The surface this binder covers is largely helical, with hydrophobic side chains bordered by charged residues and loops. It belongs to a bacterial tail assembly chaperone, and the binder is a nanobody, numbered sequentially along its chain rather than by an antibody scheme.

The target: MTGPVYLTIGGKERKLRYDINAAADMEELMGGKSLLYVLSNPMAAGFSAIRILLWGGLKQAEKGLTLQRVGLMMQEYMESGGSVESLAAKIGDAVRKSKIMGEETTEETVESGDLGNGQ

The starting nanobody: QVQLVETGGGLVQAGGSLRLSCAASGNISSIDIMGWYRQAPGKQRELVAAILRNGKSTYADSVQGRFTISRDNAKNAVYLQMNSLTPEDTAVYFCNAKRLSGSSFFGGNGYWGQGTQVTVSS

Computed backbone of the complex, before any changes:
């Protein structure tokens, strides 16, 4: 479940993986909004958000990667037959597998919220 | 398929409180995020609050500090406690459940309830 996701983009197969530093960097670029907020708010899911999320997932393996270069990679990806939907699917898979939002637990269902934590 | 049923809406005076409930049934083991959204007349549906299975949550700025989302994983239910209500909170409130995987999860991918009306009178 924690294995990397791979995406062919920008001329080669690239690892897409999130760590805590990537999550923090992405949140700063999104105006301080939490990753959960962005993933839950369809009004936040435009080209800017997708580029930031793709950048955050690629930069662990691609030192010096810029948002502008990621945008060019996205353009080439779509011109070669890719879609925004397929990029979003890869991002979602990678976020889930990286467990950067603290979902790694397999805990049983427990009443949470009011009575001692909704996890 | 997942079915969501909202309850708890109604008419309340400004300054009052309401508690919304959303019960999920069906193939629910794959659901990662549950949340509440609202749509006022003439406006787009907007996020109110969302919660992960582990209890981590987020809120829209307009409700931060007044609303609390909580989750009962054993009952597959999510709740929204709404305090200090104002007329601007008047809307149809929708429960949503989605998984973090595959297809375009950003665009509201997932399951929706039919909604429950909340009306806050001045």

All structures and changes in binding here come from computer prediction, not from lab measurement. Each trial edits the working design, the best nanobody so far, and is compared with it.

## Trial 1: Three aromatic rings

The binder's A50 grazes target L36 and S40, L52 rests on target L36 and M101, and G107 brushes target P42. Say we build in A50W/L52Y/G107F: is the prediction a gain, a loss or no real change?

A large loss. No reliable pose emerges, so there are no new contacts to read. Two big rings beside target L36 may crowd the interface.

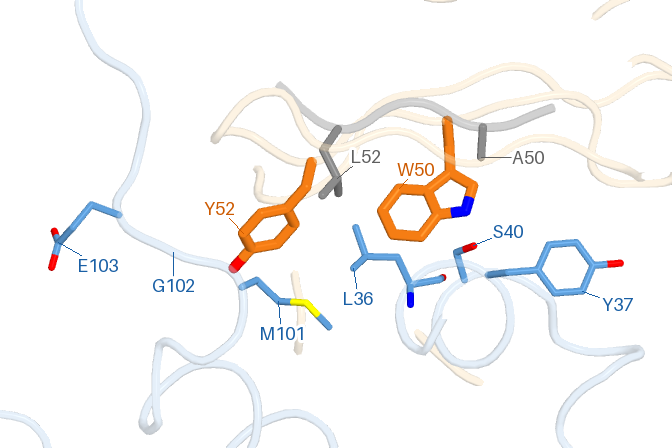
L52Y and A50W near target L36, S40 and M101, with old side chains gray, new ones orange and target residues blue. These views use one predicted model apiece and draw its polar contacts as dashes; some don't hold up in repeat predictions, and the text doesn't count them.

## Trial 2: An amide and a valine

In the binder's CDR3, L100 leans on target R96, while F106 nestles among target L39, A45, I50, L53 and A88. Is predicted binding enhanced by L100Q/F106V?

No, it is diminished. The pose shifts, and Q100 still meets R96, but V106 reaches only L39 and A88. Valine is probably too small for this hydrophobic patch.

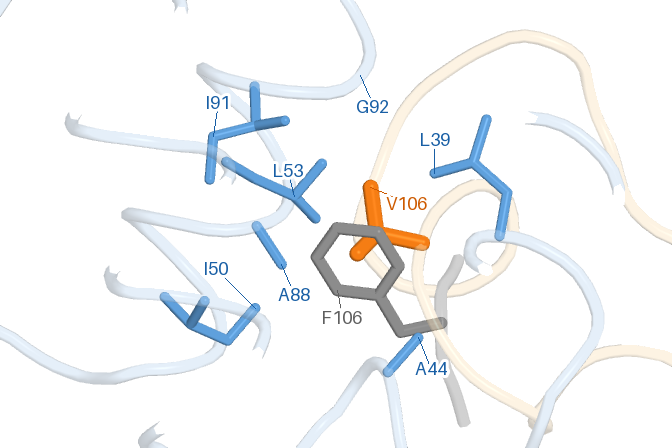
F106V among target L39, I50, L53 and A88.

## Trial 3: Moving an arginine

Binder L52 sits against target L36 and M101, R53 has no steady partner, and L100 touches target R96. Does L52R/R53T/L100I retain less predicted affinity than the working design?

Yes, far less, and the nanobody cannot be placed with confidence. A charge between two greasy side chains is a plausible culprit, though the edits can't be separated.

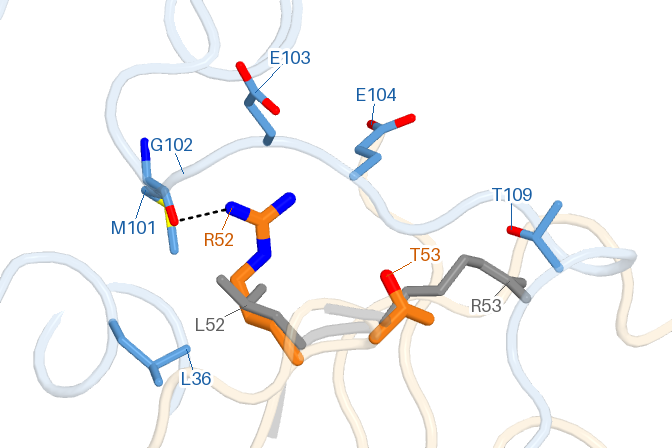
L52R and R53T near target L36, M101 and E103.

## Trial 4: Larger side chains

Binder F105 lies against target L39, I91 and G92. G55 skims the target's tail, and G107 its P42. Is G55R/F105W/G107F expected to bind less or more avidly?

More avidly, and it becomes the working design. In a shifted pose, W105 adds target P42, L53 and A88 to its partners and hydrogen-bonds to the A88 backbone. F107 settles on target V84 and E85, while R55 finds no lasting contact. Tryptophan's broad ring and NH donor may both help.

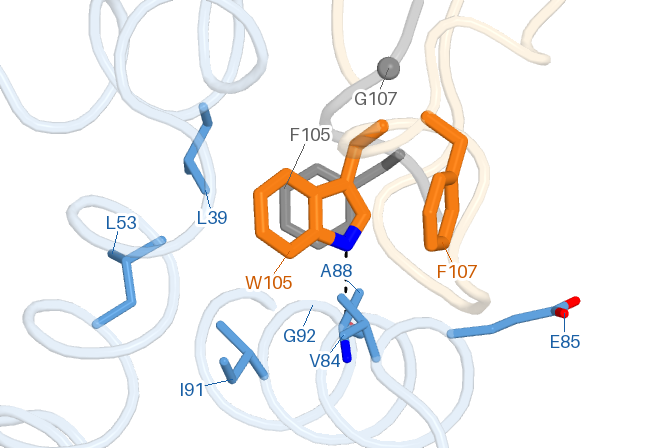
F105W and G107F with target L39, L53, V84, E85, A88 and I91.

## Trial 5: Serine and phenylalanine

Binder N54 now hydrogen-bonds to the backbone of target M101, and W105 occupies its pocket by target A88. Will N54S/W105F let the binder engage more strongly in the model?

No, less strongly. S54 merely brushes target E103, and F105 falls back to L39, I91 and G92. Both backbone hydrogen bonds disappear, so either edit could be responsible.

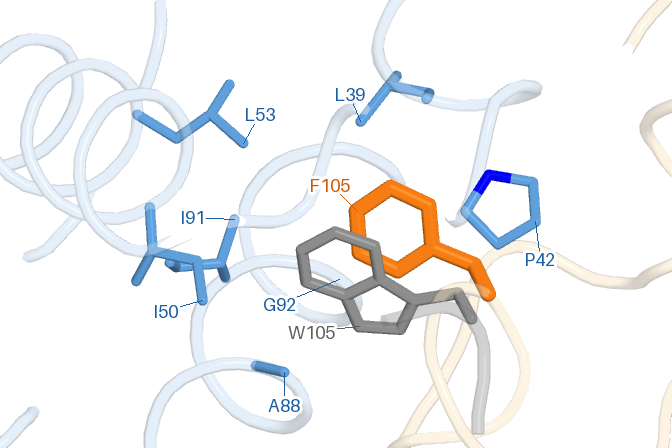
W105F among target L39, L53, A88, I91 and G92.

## Trial 6: Relocating an acid

Binder D32 forms a salt bridge with target R96, L100 contacts target L39, G92 and R96, and G102 lies lightly by target A88 and A89. Suppose we make D32L/L100F/G102D: does predicted binding rise, fall or hold?

It falls. The pose moves and N54 loses its hydrogen bond. F100 adds target V95 and M101, and D102 only grazes A89. L32 trades the salt bridge for contact with the target's acidic E103 and E104, probably a poor exchange.

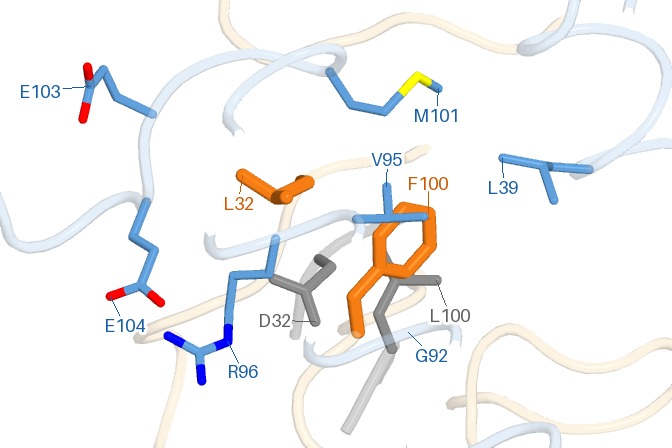
L100F and D32L with target L39, V95, R96, E103 and E104.

## Trial 7: Glycine and branched side chains

Binder S30 has no regular partner, L52 touches target L36 and M101, and F107 covers target V84 and E85. Does S30G/L52I/F107T enhance computed binding?

No, it is essentially unaltered, and the working design stays. The pose shifts and N54's hydrogen bond goes, but I52 keeps leucine's partners. G30 just reaches target R96, and T107 hardly meets E85, suggesting that the ring at 107 is dispensable.

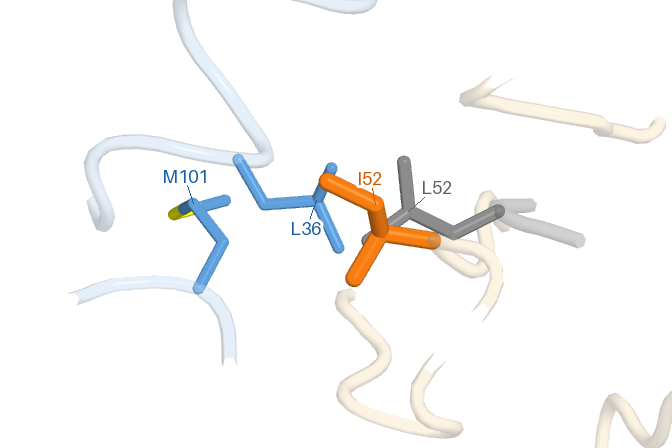
L52I beside target L36 and M101.

## Trial 8: Two trims and a hydroxyl

Neither S30 nor R99 of the binder holds a steady contact, while F106 sits among target P42, I50, V84 and A88. Is S30G/R99S/F106Y predicted to retain less affinity?

No, it holds more, and all three edits carry forward. G30's backbone hydrogen-bonds to target R96, which S99 also grazes. Y106 adds target M43 and a hydrogen bond to the G46 backbone. Removing a positive charge from R96's neighborhood may help too, but no edit earns sole credit.

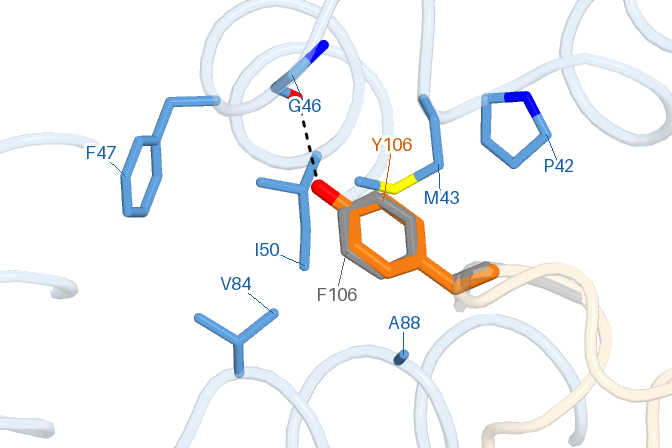
F106Y among target P42, M43, G46, I50, V84 and A88.

## Trial 9: Tyrosine and isoleucine

Binder T58 hydrogen-bonds to target S34 and rests on target L36 and Y37, while K98 skims target L39 and S40. Would T58Y/K98I bind more or less avidly in the prediction?

Less avidly. I98 settles against S40 and Y58 keeps L36 and Y37, but the S34 bond is gone, as is the salt bridge from binder D61 to target K33. The larger ring may unsettle this edge of the interface.

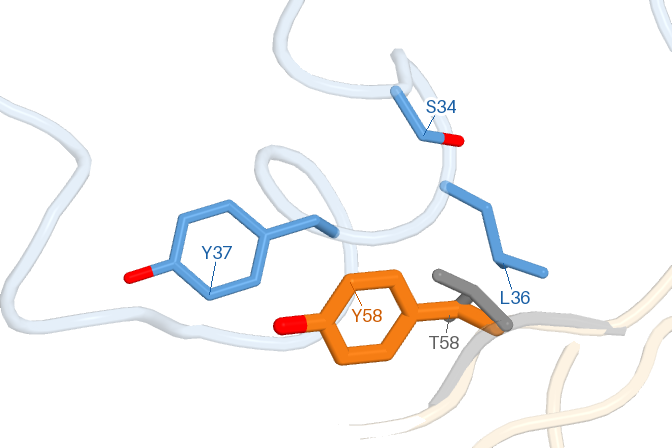
T58Y by target S34, L36 and Y37, with the old binder laid onto the new pose.

## Trial 10: An amide and two aliphatics

Binder D32 pairs with target R96, S99 brushes that same arginine, and L100 lies on target G92 and V95. Should we expect D32N/S99L/L100V to engage the target more strongly?

No, much less strongly. The pose shifts: N32 hydrogen-bonds to target E104 instead, L99 has no steady partner, and V100 only grazes R96 and E104. Losing the negative charge that holds R96 may be what moves the binder.

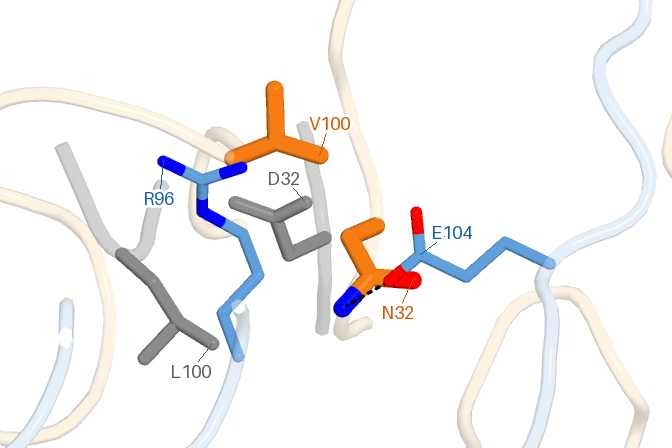
L100V and D32N near target R96 and E104, with the old binder laid onto the new pose.

## Trial 11: Neighbors in CDR3

Binder Y106 sits by target I50 and A88 and bonds to the G46 backbone, while F107 covers target V84 and E85. Say we introduce Y106F/F107S: a predicted gain, a loss or neither?

Neither, so the working design stands. F106 loses the hydrogen bond but stays in the patch, and S107 loses steady contact. The ring at 106 apparently matters more than its hydroxyl or the ring next door.

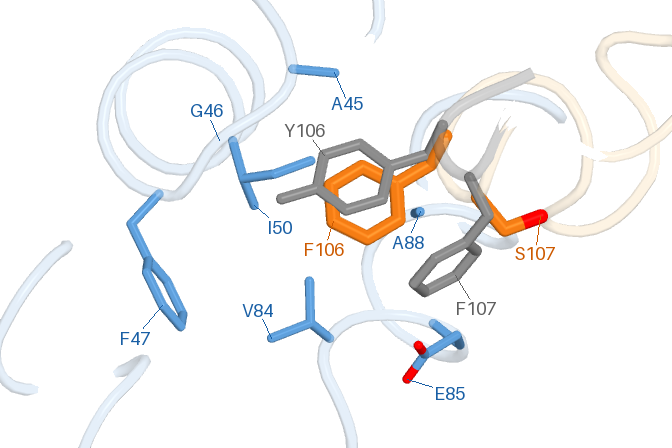
Y106F and F107S with target G46, I50, V84, E85 and A88.

## Trial 12: Glycine, proline and tryptophan

Binder S29 has no settled partner, G30's backbone bonds to target R96, and L100 touches target G92 and V95. Is modelled binding enhanced by S29G/G30P/L100W?

No, it weakens. W100 adds target L39 and R96, but neither G29 nor P30 keeps a contact. Proline may force CDR1 into a less suitable shape, and extra bulk at 100 doesn't rescue it.

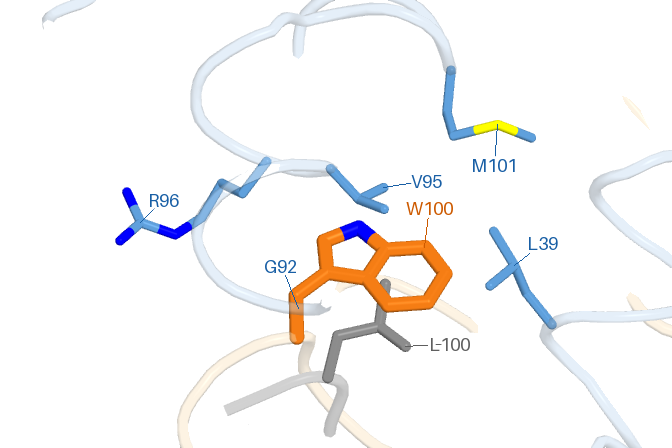
L100W among target L39, G92, V95, R96 and M101.

## Trial 13: Proline and a longer acid

Binder G30 and D32 both hold target R96, and Y59 lightly touches target Y37. Does G30P/D32E/Y59S keep less of the predicted affinity?

Yes, less. E32 preserves the salt bridge and S59 still skims Y37, but P30 again lacks the backbone bond. That makes proline a repeat suspect, though it is never tested alone.

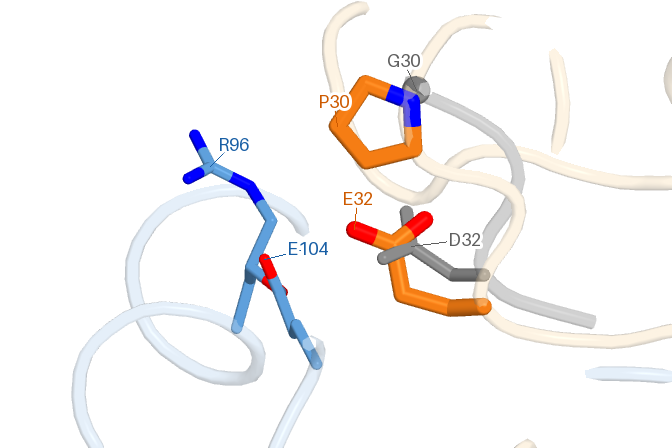
D32E and G30P near target R96 and E104.

## Trial 14: Removing two hydroxyls

Binder T58 hydrogen-bonds to target S34, and S101 to target R96. Is T58I/S101G predicted to bind less or more avidly?

Less avidly. I58 still rests on target L36 and Y37, and G101 barely reaches R96. Neither side chain can hydrogen-bond, and either loss might contribute.

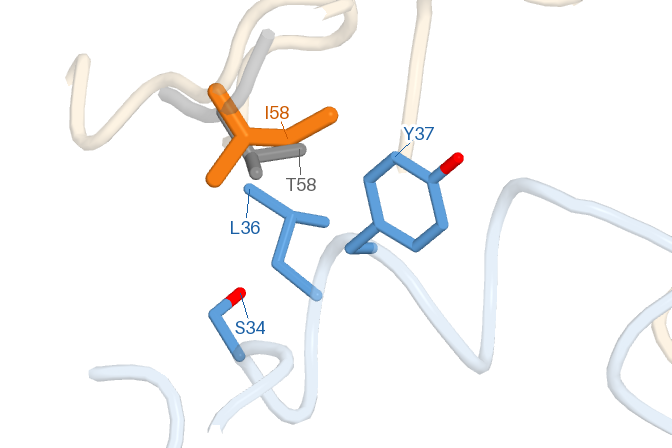
T58I beside target S34, L36 and Y37.

## Trial 15: Edits in all three loops

Binder I33 touches target L36, Y59 skims target Y37, and S103 lies against target E85. Will I33V/Y59D/S103F strengthen the computed interaction?

No, it weakens it. Each new residue keeps its predecessor's partner, so the contacts leave this result unexplained.

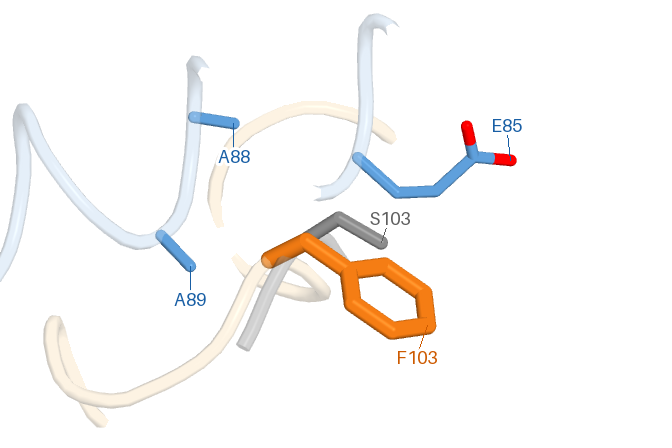
S103F near target E85, A88 and A89.

## Trial 16: Valine and threonine

Binder L100 rests on target G92 and V95, and F107 on target V84 and E85. Say we engineer in L100V/F107T: does the model show a gain, a loss or no real change?

A gain, and both edits are kept. V100 adds target L39 and R96, while T107 keeps E85. Binder G102's backbone now hydrogen-bonds to target D93, and S103 bonds to target E85, though T58 and Y106 lose their hydrogen bonds. Smaller side chains may let CDR3 seat more closely. Context evidently matters, since each edit appeared earlier in a combination that brought no gain.

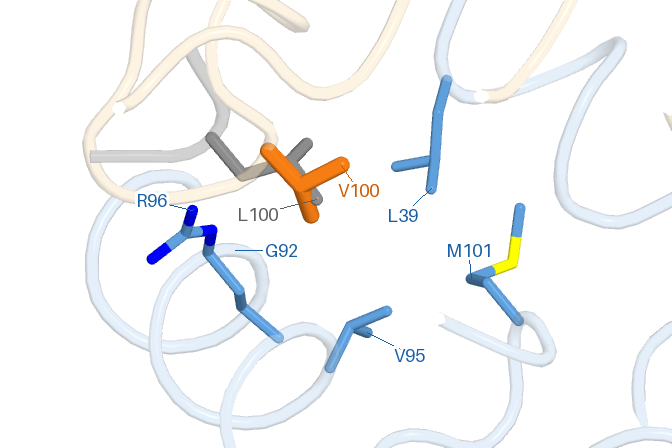
L100V among target L39, G92, V95, R96 and M101.

## What this target wants

The best design overall comes from trial 16 and carries S30G/G55R/R99S/L100V/F105W/F106Y/G107T. It has a confidently modelled interface and is predicted to bind far better than the start.

Its sequence: QVQLVETGGGLVQAGGSLRLSCAASGNISGIDIMGWYRQAPGKQRELVAAILRNRKSTYADSVQGRFTISRDNAKNAVYLQMNSLTPEDTAVYFCNAKSVSGSSWYTGNGYWGQGTQVTVSS

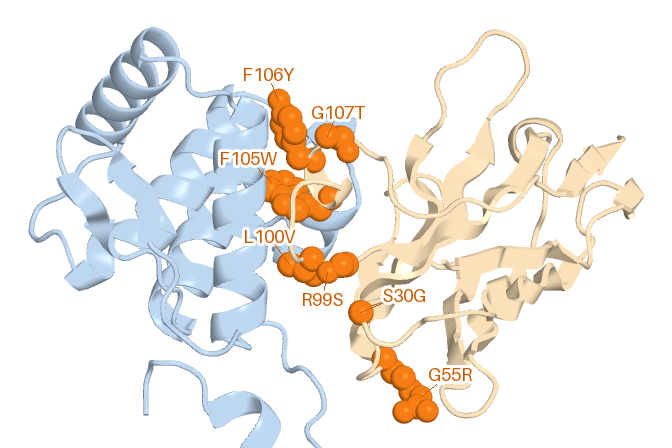
The whole final complex, with the target pale blue, the binder pale orange and side chains that differ from the start as orange spheres.

The predictions favor two aromatic anchors in the hydrophobic patch around target L39, I50, L53 and A88: tryptophan at binder 105, which also bonds to the backbone, and tyrosine or phenylalanine at 106. Around target R96, they favor aspartate at binder 32, glycine at 30, serine at 99 and a modest aliphatic residue at 100. Target L36 and M101 suit leucine or isoleucine at binder 52. Small polar residues serve the edges, including binder N54, T58, S101 and S103, and position 107 needs no ring.

The edits to avoid, all seen only in combinations, are bulk or charge at binder 52, a large ring at 50 or 100, a neutral residue at 32, proline at 30, larger hydrophobic residues at 58 and a small side chain at 106.